Reading a nanobody interface on a YdhG-like protein

An arginine with glutamates for neighbours sits on a helical face of our target, a YdhG-like domain-containing protein, among several nonpolar side chains. We compare nanobody variants against this face, each made from the current lead, the best design so far. All structures and binding outcomes here are computed predictions, and none is measured in an experiment.

Target: MANGATADDKSPSRLIDERIRALGDWRGEMLGRLRALILEADPDMVEEWKWRGVPVWYHDGMVCTGETYKTAVKMTFAKGAALDDPAGLFNASLDGNTRRAIDFHEGDAIDEPALKALVRAAVALNGKKGGKNG

Starting nanobody: ELQLVESGGGLVQAGGSLTVSCAASGFTIKFYTTGWSRQAPGKERELVAGIGMFGETFYADTVKGRFTISRDNAKNTLYLQMNSLKPEDTAMYYCARLVRNRGGGYVPDYWGQGTQVTVSG

The two are predicted to dock like this:
């Protein structure tokens, strides 16, 4: 199926807005807060809309995704296994070869400085391996 | 760094109207639930109005029908229009960023220095 929304009427950012609104509950609010922190951590971050509607954030490669489930909002770091996680944020996908994730549940606090630092570290990792900022 | 700066407070006669505003910096207001709390002399701080990231609003029973919360995302600014003011509305009004707690309610995680509203009569 052609993805006409990016060419015609809707940017990935607008599609993410609509997903957050359509959730209509704590998961929408959580995803919106995570998105805000991602964009605040890296003003050059690019928002994407992949597959059947997965928010994805890019800078010199994939940084993370934001998926919603019945009881969790999952932030998955594409290269999480290669990141230092000094604040211990990762709590899911801990067996993975490359990915690590954070499952957020209703009422969870977000350690905002630590999360932003993790996002910045993921961007820096992409830059070193990809060299695309040159 | 996060800042919330309230303004627009002052002295107003009972039955009058006043709008207070809150300029936010260090975060993008449209991605968060924000609101207004107030603290009258000798009273605990009370959340009086909030607005969610999609524009949904909620109010304390004591102000419902008289107060209107709104925001301007382009200016990163939150507003509270207060009509039919009563002496009981006299308080320091604080702009707040709100987070959902486990019980589904909202509590502030940041607030400003406040702006004084005094209703005489």
């Amino acid at each position: 199926m052609a993805n006409g929304a990016t060419a015609d009427d809707k940017s990935p950012s607008r599609l993410i807005d609509e997903r957050i609104r359509a959730l209509g509950d704590w998961r929408g609010e959580m995803l919106g807060r995570l998105r805000a922190l991602i964009l605040e951590a890296d003003p050059d971050m690019v928002e994407e809309w992949k597959w059947r509607g997965v928010p994805v954030w890019y800078h010199d490669g994939m940084v993370c995704t934001g998926e919603t489930y019945k009881t969790a909002v999952k932030m998955t770091f594409a290269k999480g296994a290669a990141l230092d996680d000094p604040a211990g944020l990762f709590n899911a996908s801990l067996d993975g070869n490359t990915r690590r994730a954070i499952d957020f549940h209703e009422g969870d606090a977000i350690d905002e400085p630590a999360l932003k630092a993790l996002v910045r570290a993921a961007v820096a990792l992409n830059g070193k391996k990809g060299g695309k900022n040159g | 760094e996060l800042q919330l700066v309230e303004s627009g407070g002052g002295l107003v006669q009972a039955g009058g109207s006043l709008t207070v505003s809150c300029a936010a910096s260090g975060f993008t207001i449209k991605f968060y639930t924000t609101g207004w709390s107030r603290q009258a002399p000798g009273k605990e701080r009370e959340l009086v109005a909030g607005i969610g990231m999609f524009g949904e609003t909620f109010y304390a029973d004591t102000v419902k029908g008289r107060f209107t919360i709104s925001r301007d995302n382009a200016k990163n600014t939150l507003y509270l229009q207060m009509n039919s003011l009563k002496p009981e509305d006299t308080a320091m009004y604080y702009c707040a960023r709100l987070v959902r707690n486990r019980g589904g309610g909202y509590v502030p995680d940041y607030w400003g220095q406040g702006t004084q509203v005094t209703v005489s009569g």

Numbering is sequential along each chain and follows no antibody scheme. In the starting binder's first loop, CDR1, T28, F31 and Y32 meet the target helix around A36 and E40. In CDR2, M53 and F54 cover target I20, R21, E29 and G32. In CDR3, R97 and R100 pair with target E112 and E29, respectively.

Q: True or false: compared with the start, M53W with F54L changes predicted binding very little.

A: False; it deteriorates sharply. In the start, M53 rests against target E29 and G32, and F54 against target I20 and R21. The variant cannot be placed reliably, so the bulkier tryptophan, the lost phenyl ring or both may be responsible.

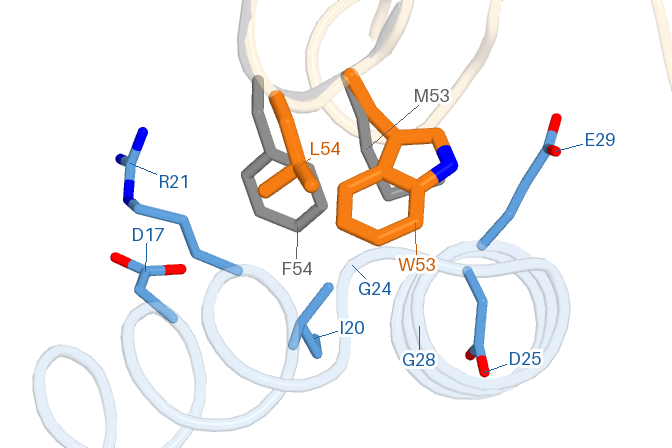
M53W and F54L overlaid on the earlier pose, with old side chains gray, new ones orange and target residues, including I20, R21 and E29, blue. Throughout, dashed lines are the polar contacts of just the one model drawn; the description keeps to bonds found in a majority of the models.

Q: Does predicted binding get worse or better with Y32T and R97S?

A: Much worse, most likely. Y32 lies against target A36 and hydrogen-bonds to target E40, while R97 forms a salt bridge with target E112. The short replacements probably cannot reach these partners, and no dependable pose emerges.

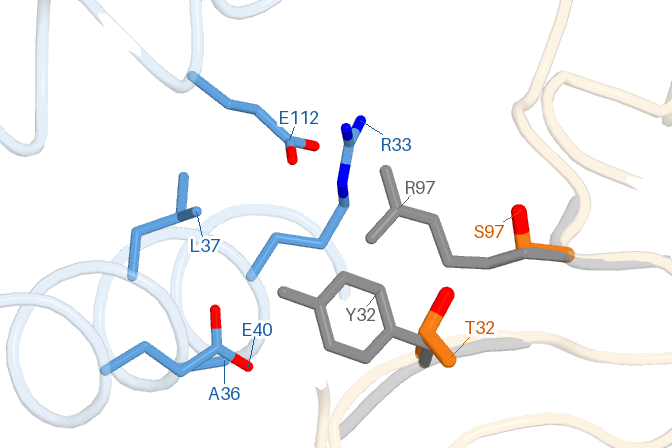
Y32T and R97S on the earlier pose, near target A36, E40 and E112.

Q: Does Y32E with R100Y improve predicted binding?

A: No, it makes it far worse. The changes remove R100's salt bridge to target E29 and put an acid where Y32 meets target E40. Repulsion is plausible, but the modelled placement is too uncertain to show it.

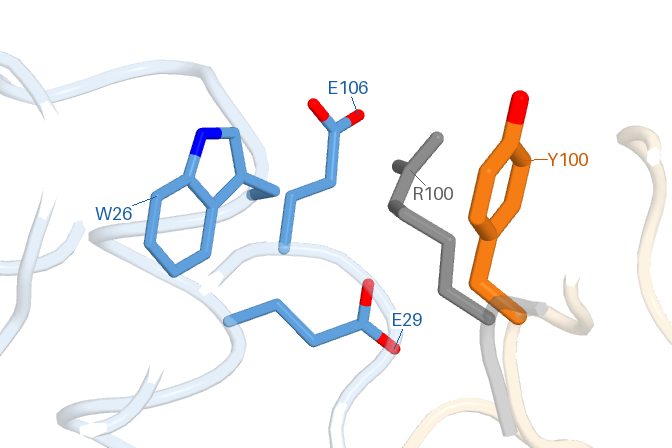
R100Y on the earlier pose, near target W26, E29 and E106.

Q: Is the design with T33V and L98I predicted to be a poorer binder than the current lead?

A: No, a roughly equivalent one. T33 only grazes target E29, and V33, L98 and I98 make no consistent target contact. Binder R102 gains contact with target G107 and a salt bridge to target D108, without evident benefit. The start remains the lead.

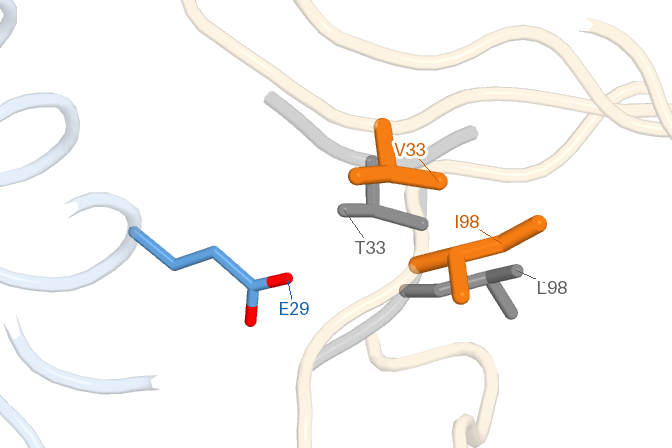
T33V and L98I, with target E29.

Q: True or false: F54Y with V99Q makes little difference to predicted binding.

A: False; it deteriorates. Y54 keeps the contacts with target I20 and R21, and Q99 hydrogen-bonds to target R33, which valine only brushes. These contacts do not explain the decline.

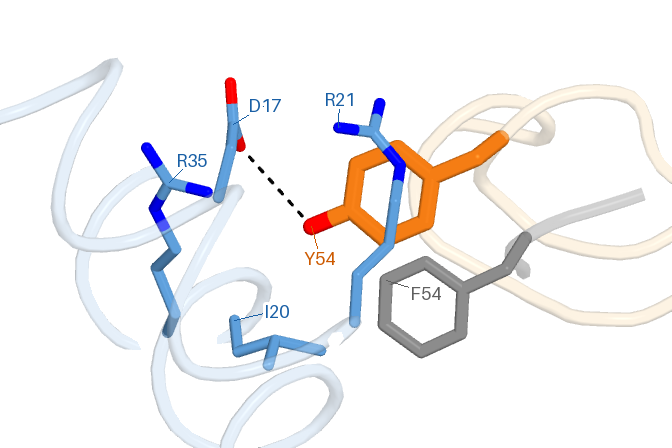
F54Y, with target D17, I20, R21 and R35.

Q: Can you tell whether predicted binding gets worse or better with Y32W and R100L?

A: Better, most likely, and both changes carry forward. W32 keeps tyrosine's contact with target A36 and hydrogen bond to E40 while spreading onto target R33 and L37. An indole offers more surface and still donates a hydrogen bond, which may suit this helix. At binder 100, packing replaces the salt bridge with target E29. Binder Y106 loses its hydrogen bond to that glutamate, and R97 no longer sits near the like-charged target R33. Neither change can be credited alone.

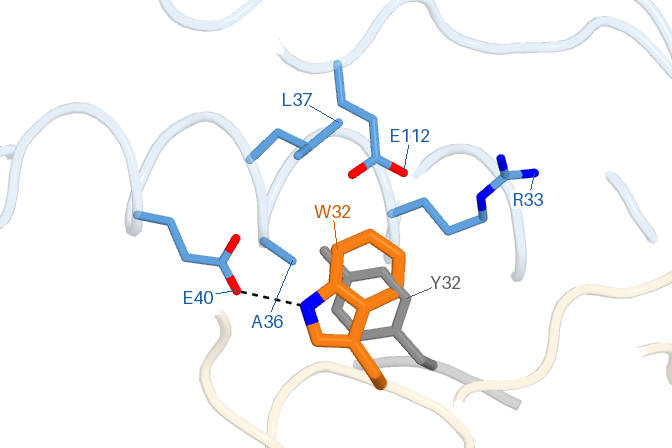
Y32W, with target R33, A36, L37 and E40.

Q: Does W32V with Y106S improve predicted binding?

A: No, it makes it far worse, leaving no reliable pose. Binder Y106 only skims target E29, so the likelier cause is losing W32's broad contact along the target helix and its bond to E40.

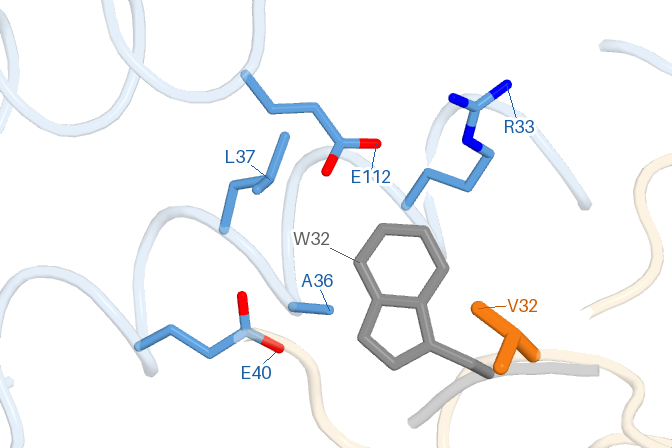
W32V, with target R33, A36, L37 and E40.

Q: Is the design with R97G and R102Y expected to bind more poorly than the current lead?

A: Yes, far more poorly. In the lead, R97 pairs with target E112, and R102 rests on target E106 and hydrogen-bonds to its backbone. With both CDR3 arginines gone, the binder's position is uncertain.

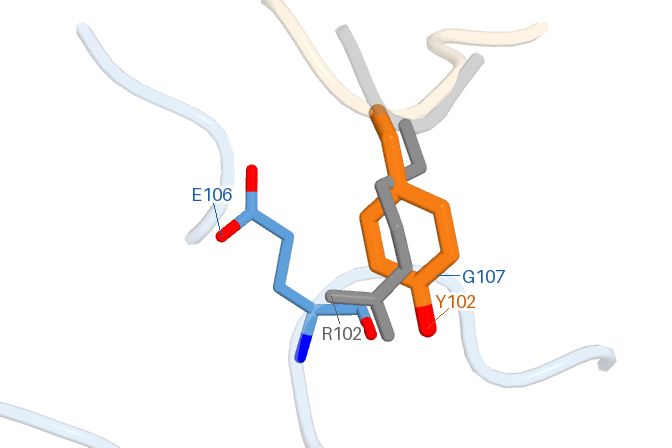
R102Y on the earlier pose, near target E106 and G107.

Q: True or false: F54K with Y106N changes predicted binding very little.

A: False; it deteriorates greatly. K54 trades the ring's packing against target D17, I20 and R21 for a salt bridge with D17, and N106 loses the faint touch on target E29. The binder shifts, gaining some contacts but parting M53, L100 and R102 from target G32, E29 and the E106 backbone. A charge pair seems a poor substitute for the ring.

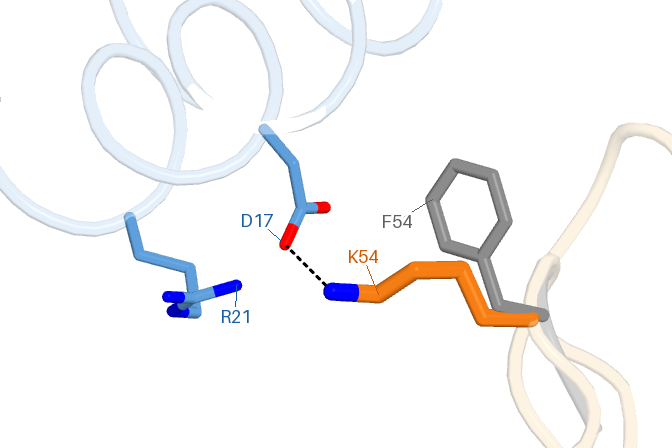
F54K near target D17 and R21, with the old binder overlaid on the new pose.

Q: Does predicted binding get worse or better with R97S and R102I?

A: Much worse, most likely, with no trustworthy pose. Serine cannot form the salt bridge to target E112, and isoleucine's side chain cannot hydrogen-bond to the target E106 backbone. Either loss could matter.

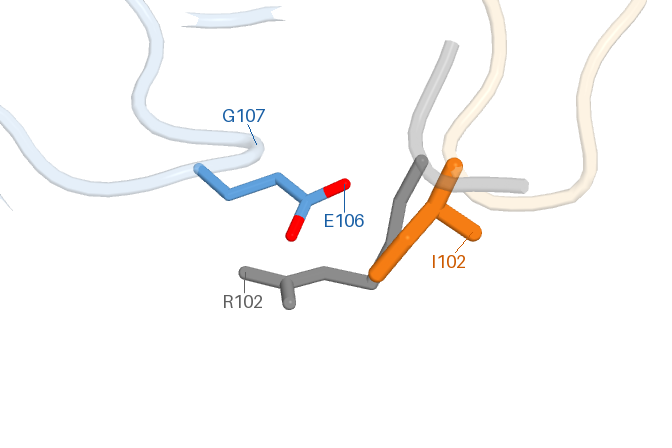
R102I on the earlier pose, near target E106 and G107.

Q: Does F31Y with D109E improve predicted binding?

A: Yes, and this becomes the current lead. Y31 keeps the contacts with target A36 and L39, and both it and W32 now press against target E40. Binder E109, longer than aspartate, forms a salt bridge with target R33. These gains may outweigh the like charges: E109 stays near target E112, and R97 is again near target R33.

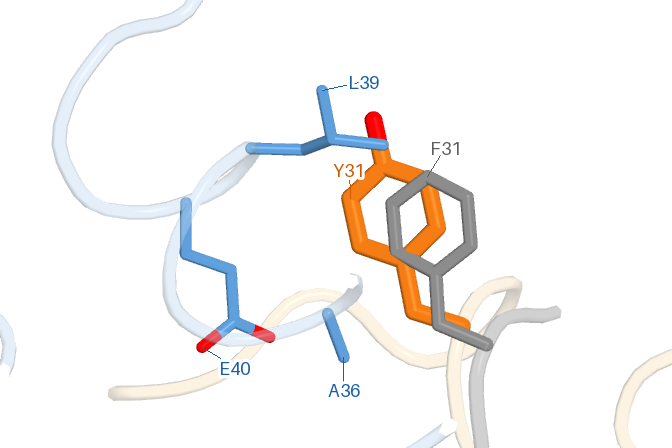
F31Y, with target A36, L39 and E40.

Q: Is the design with V99E and Y106H predicted to be a poorer binder than the current lead?

A: Yes, a poorer one. V99 sits against target R33, whereas E99 only brushes it and target E29, perhaps because the neighbouring acid offsets the arginine's attraction. H106 also loses tyrosine's slight contact with target E29.

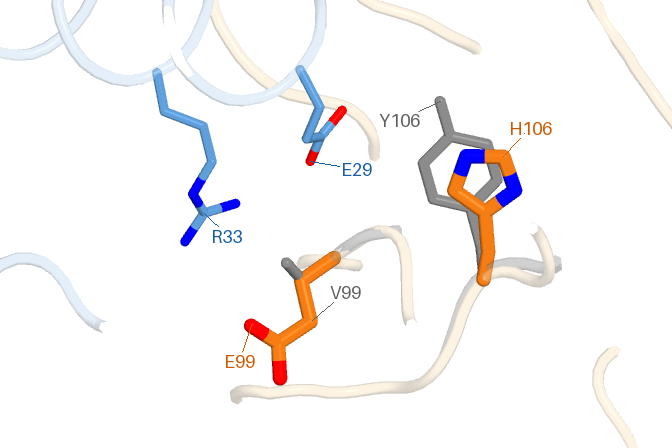
V99E and Y106H, with target E29 and R33.

Q: True or false: R102P with V107E leaves predicted binding much the same.

A: False; it falls steeply, and the pose is unresolved. Proline cannot supply R102's hydrogen bond to the target E106 backbone and may distort CDR3. Binder V107 has no consistent target contact, though a charge there could disturb the loop.

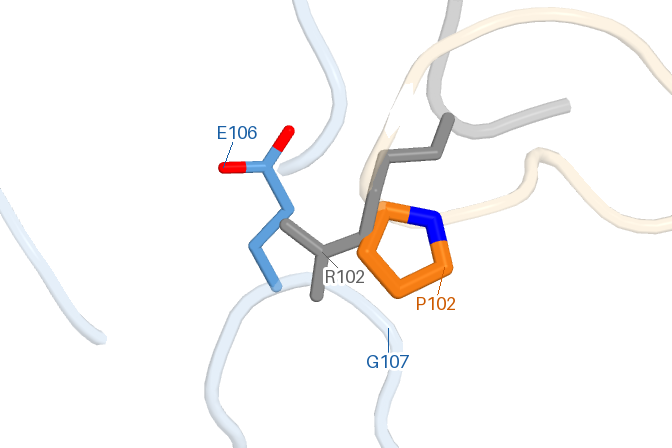
R102P, with target E106 and G107.

Q: Can you tell whether predicted binding gets worse or better with F54Y and L100Y?

A: Far worse, most likely. In the lead, F54 covers target D17, I20 and R21, while L100 meets target E29 through packing and a backbone hydrogen bond. The variant has no reliable pose to explain the drop, though each change also appears in an earlier unfavorable pair.

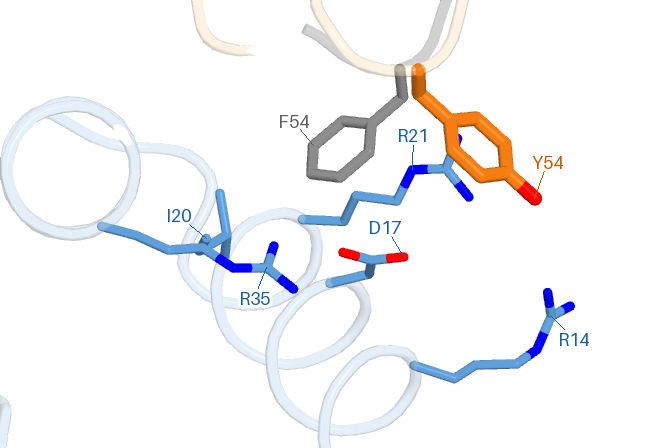
F54Y on the earlier pose, near target D17, I20 and R21.

Q: Does Y31L with V99R improve predicted binding?

A: Yes, and both changes join the lead. L31 keeps target A36 and L39 but lets go of E40. R99 only grazes target E29 and R33, where valine sits against R33. The contacts do not explain the gain, although a positive charge near target E29 might help.

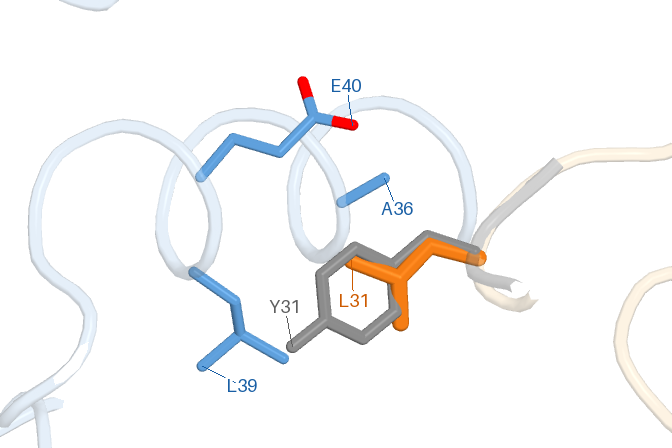
Y31L, with target A36, L39 and E40.

Q: Is the design with F54N and E109Y expected to bind more poorly than the current lead?

A: Yes, far more poorly, and its placement is uncertain. Small, polar asparagine probably cannot replace the ring over target D17, I20 and R21, and tyrosine cannot keep E109's salt bridge to target R33.

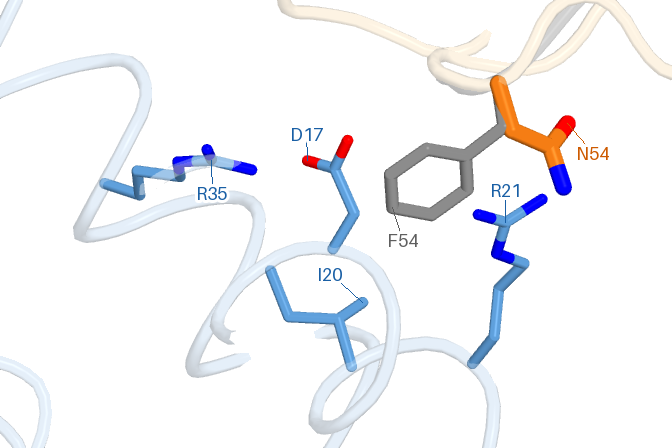
F54N on the earlier pose, near target D17, I20 and R21.

Q: True or false: L98Q with Y106L changes predicted binding very little.

A: False; it deteriorates. Both binder positions lose a faint contact with target E29, while Q98 still brushes target R33. Binder R102 also loses its bond to the target E106 backbone, suggesting an indirect effect on CDR3's shape.

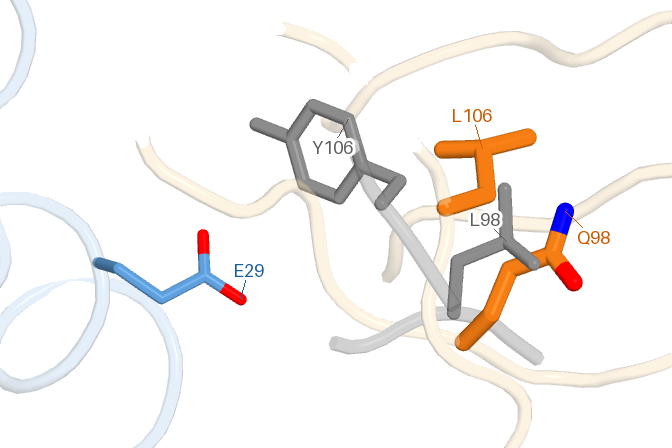
L98Q and Y106L, with target E29.

The best design overall differs from the start by F31L, Y32W, V99R, R100L and D109E. It is predicted to bind far better, with a confidently modelled interface.

Final nanobody: ELQLVESGGGLVQAGGSLTVSCAASGFTIKLWTTGWSRQAPGKERELVAGIGMFGETFYADTVKGRFTISRDNAKNTLYLQMNSLKPEDTAMYYCARLRLNRGGGYVPEYWGQGTQVTVSG

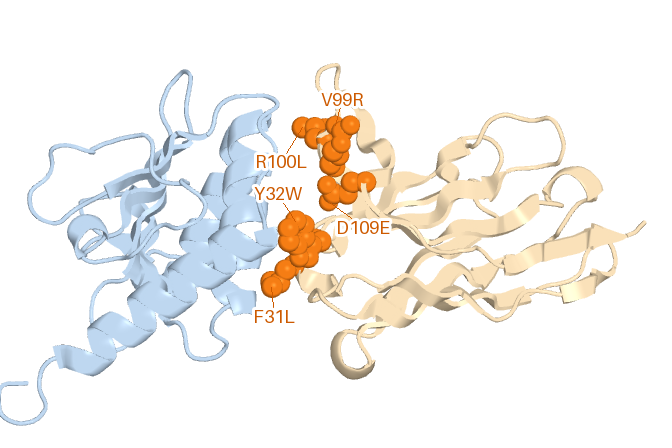
The final complex, with the target pale blue, the binder pale orange and side chains that differ from the start as orange spheres.

What does this target want? Since the changes come in pairs, preferences at single positions are inferences. In CDR1, the predictions favor tryptophan at 32, spanning target R33, A36 and L37 and joining T28 in hydrogen-bonding to target E40. They also favor a hydrophobic side chain at 31, not necessarily aromatic, over target A36 and L39. In CDR2, they retain methionine at 53 against target G32 and phenylalanine at 54 over target D17, I20 and R21.

In CDR3, they favor arginines at 97 and 102 for target E112 and the E106 backbone, leucine at 100 against target E29, and glutamate at 109 for target R33. Arginine at 99 belongs to the best design, but its role is unclear. The predictions disfavor designs that shrink binder residue 32, replace F54 even with tyrosine, remove R97 or R102, put tyrosine at 100, or replace Y106, slight as its contact is.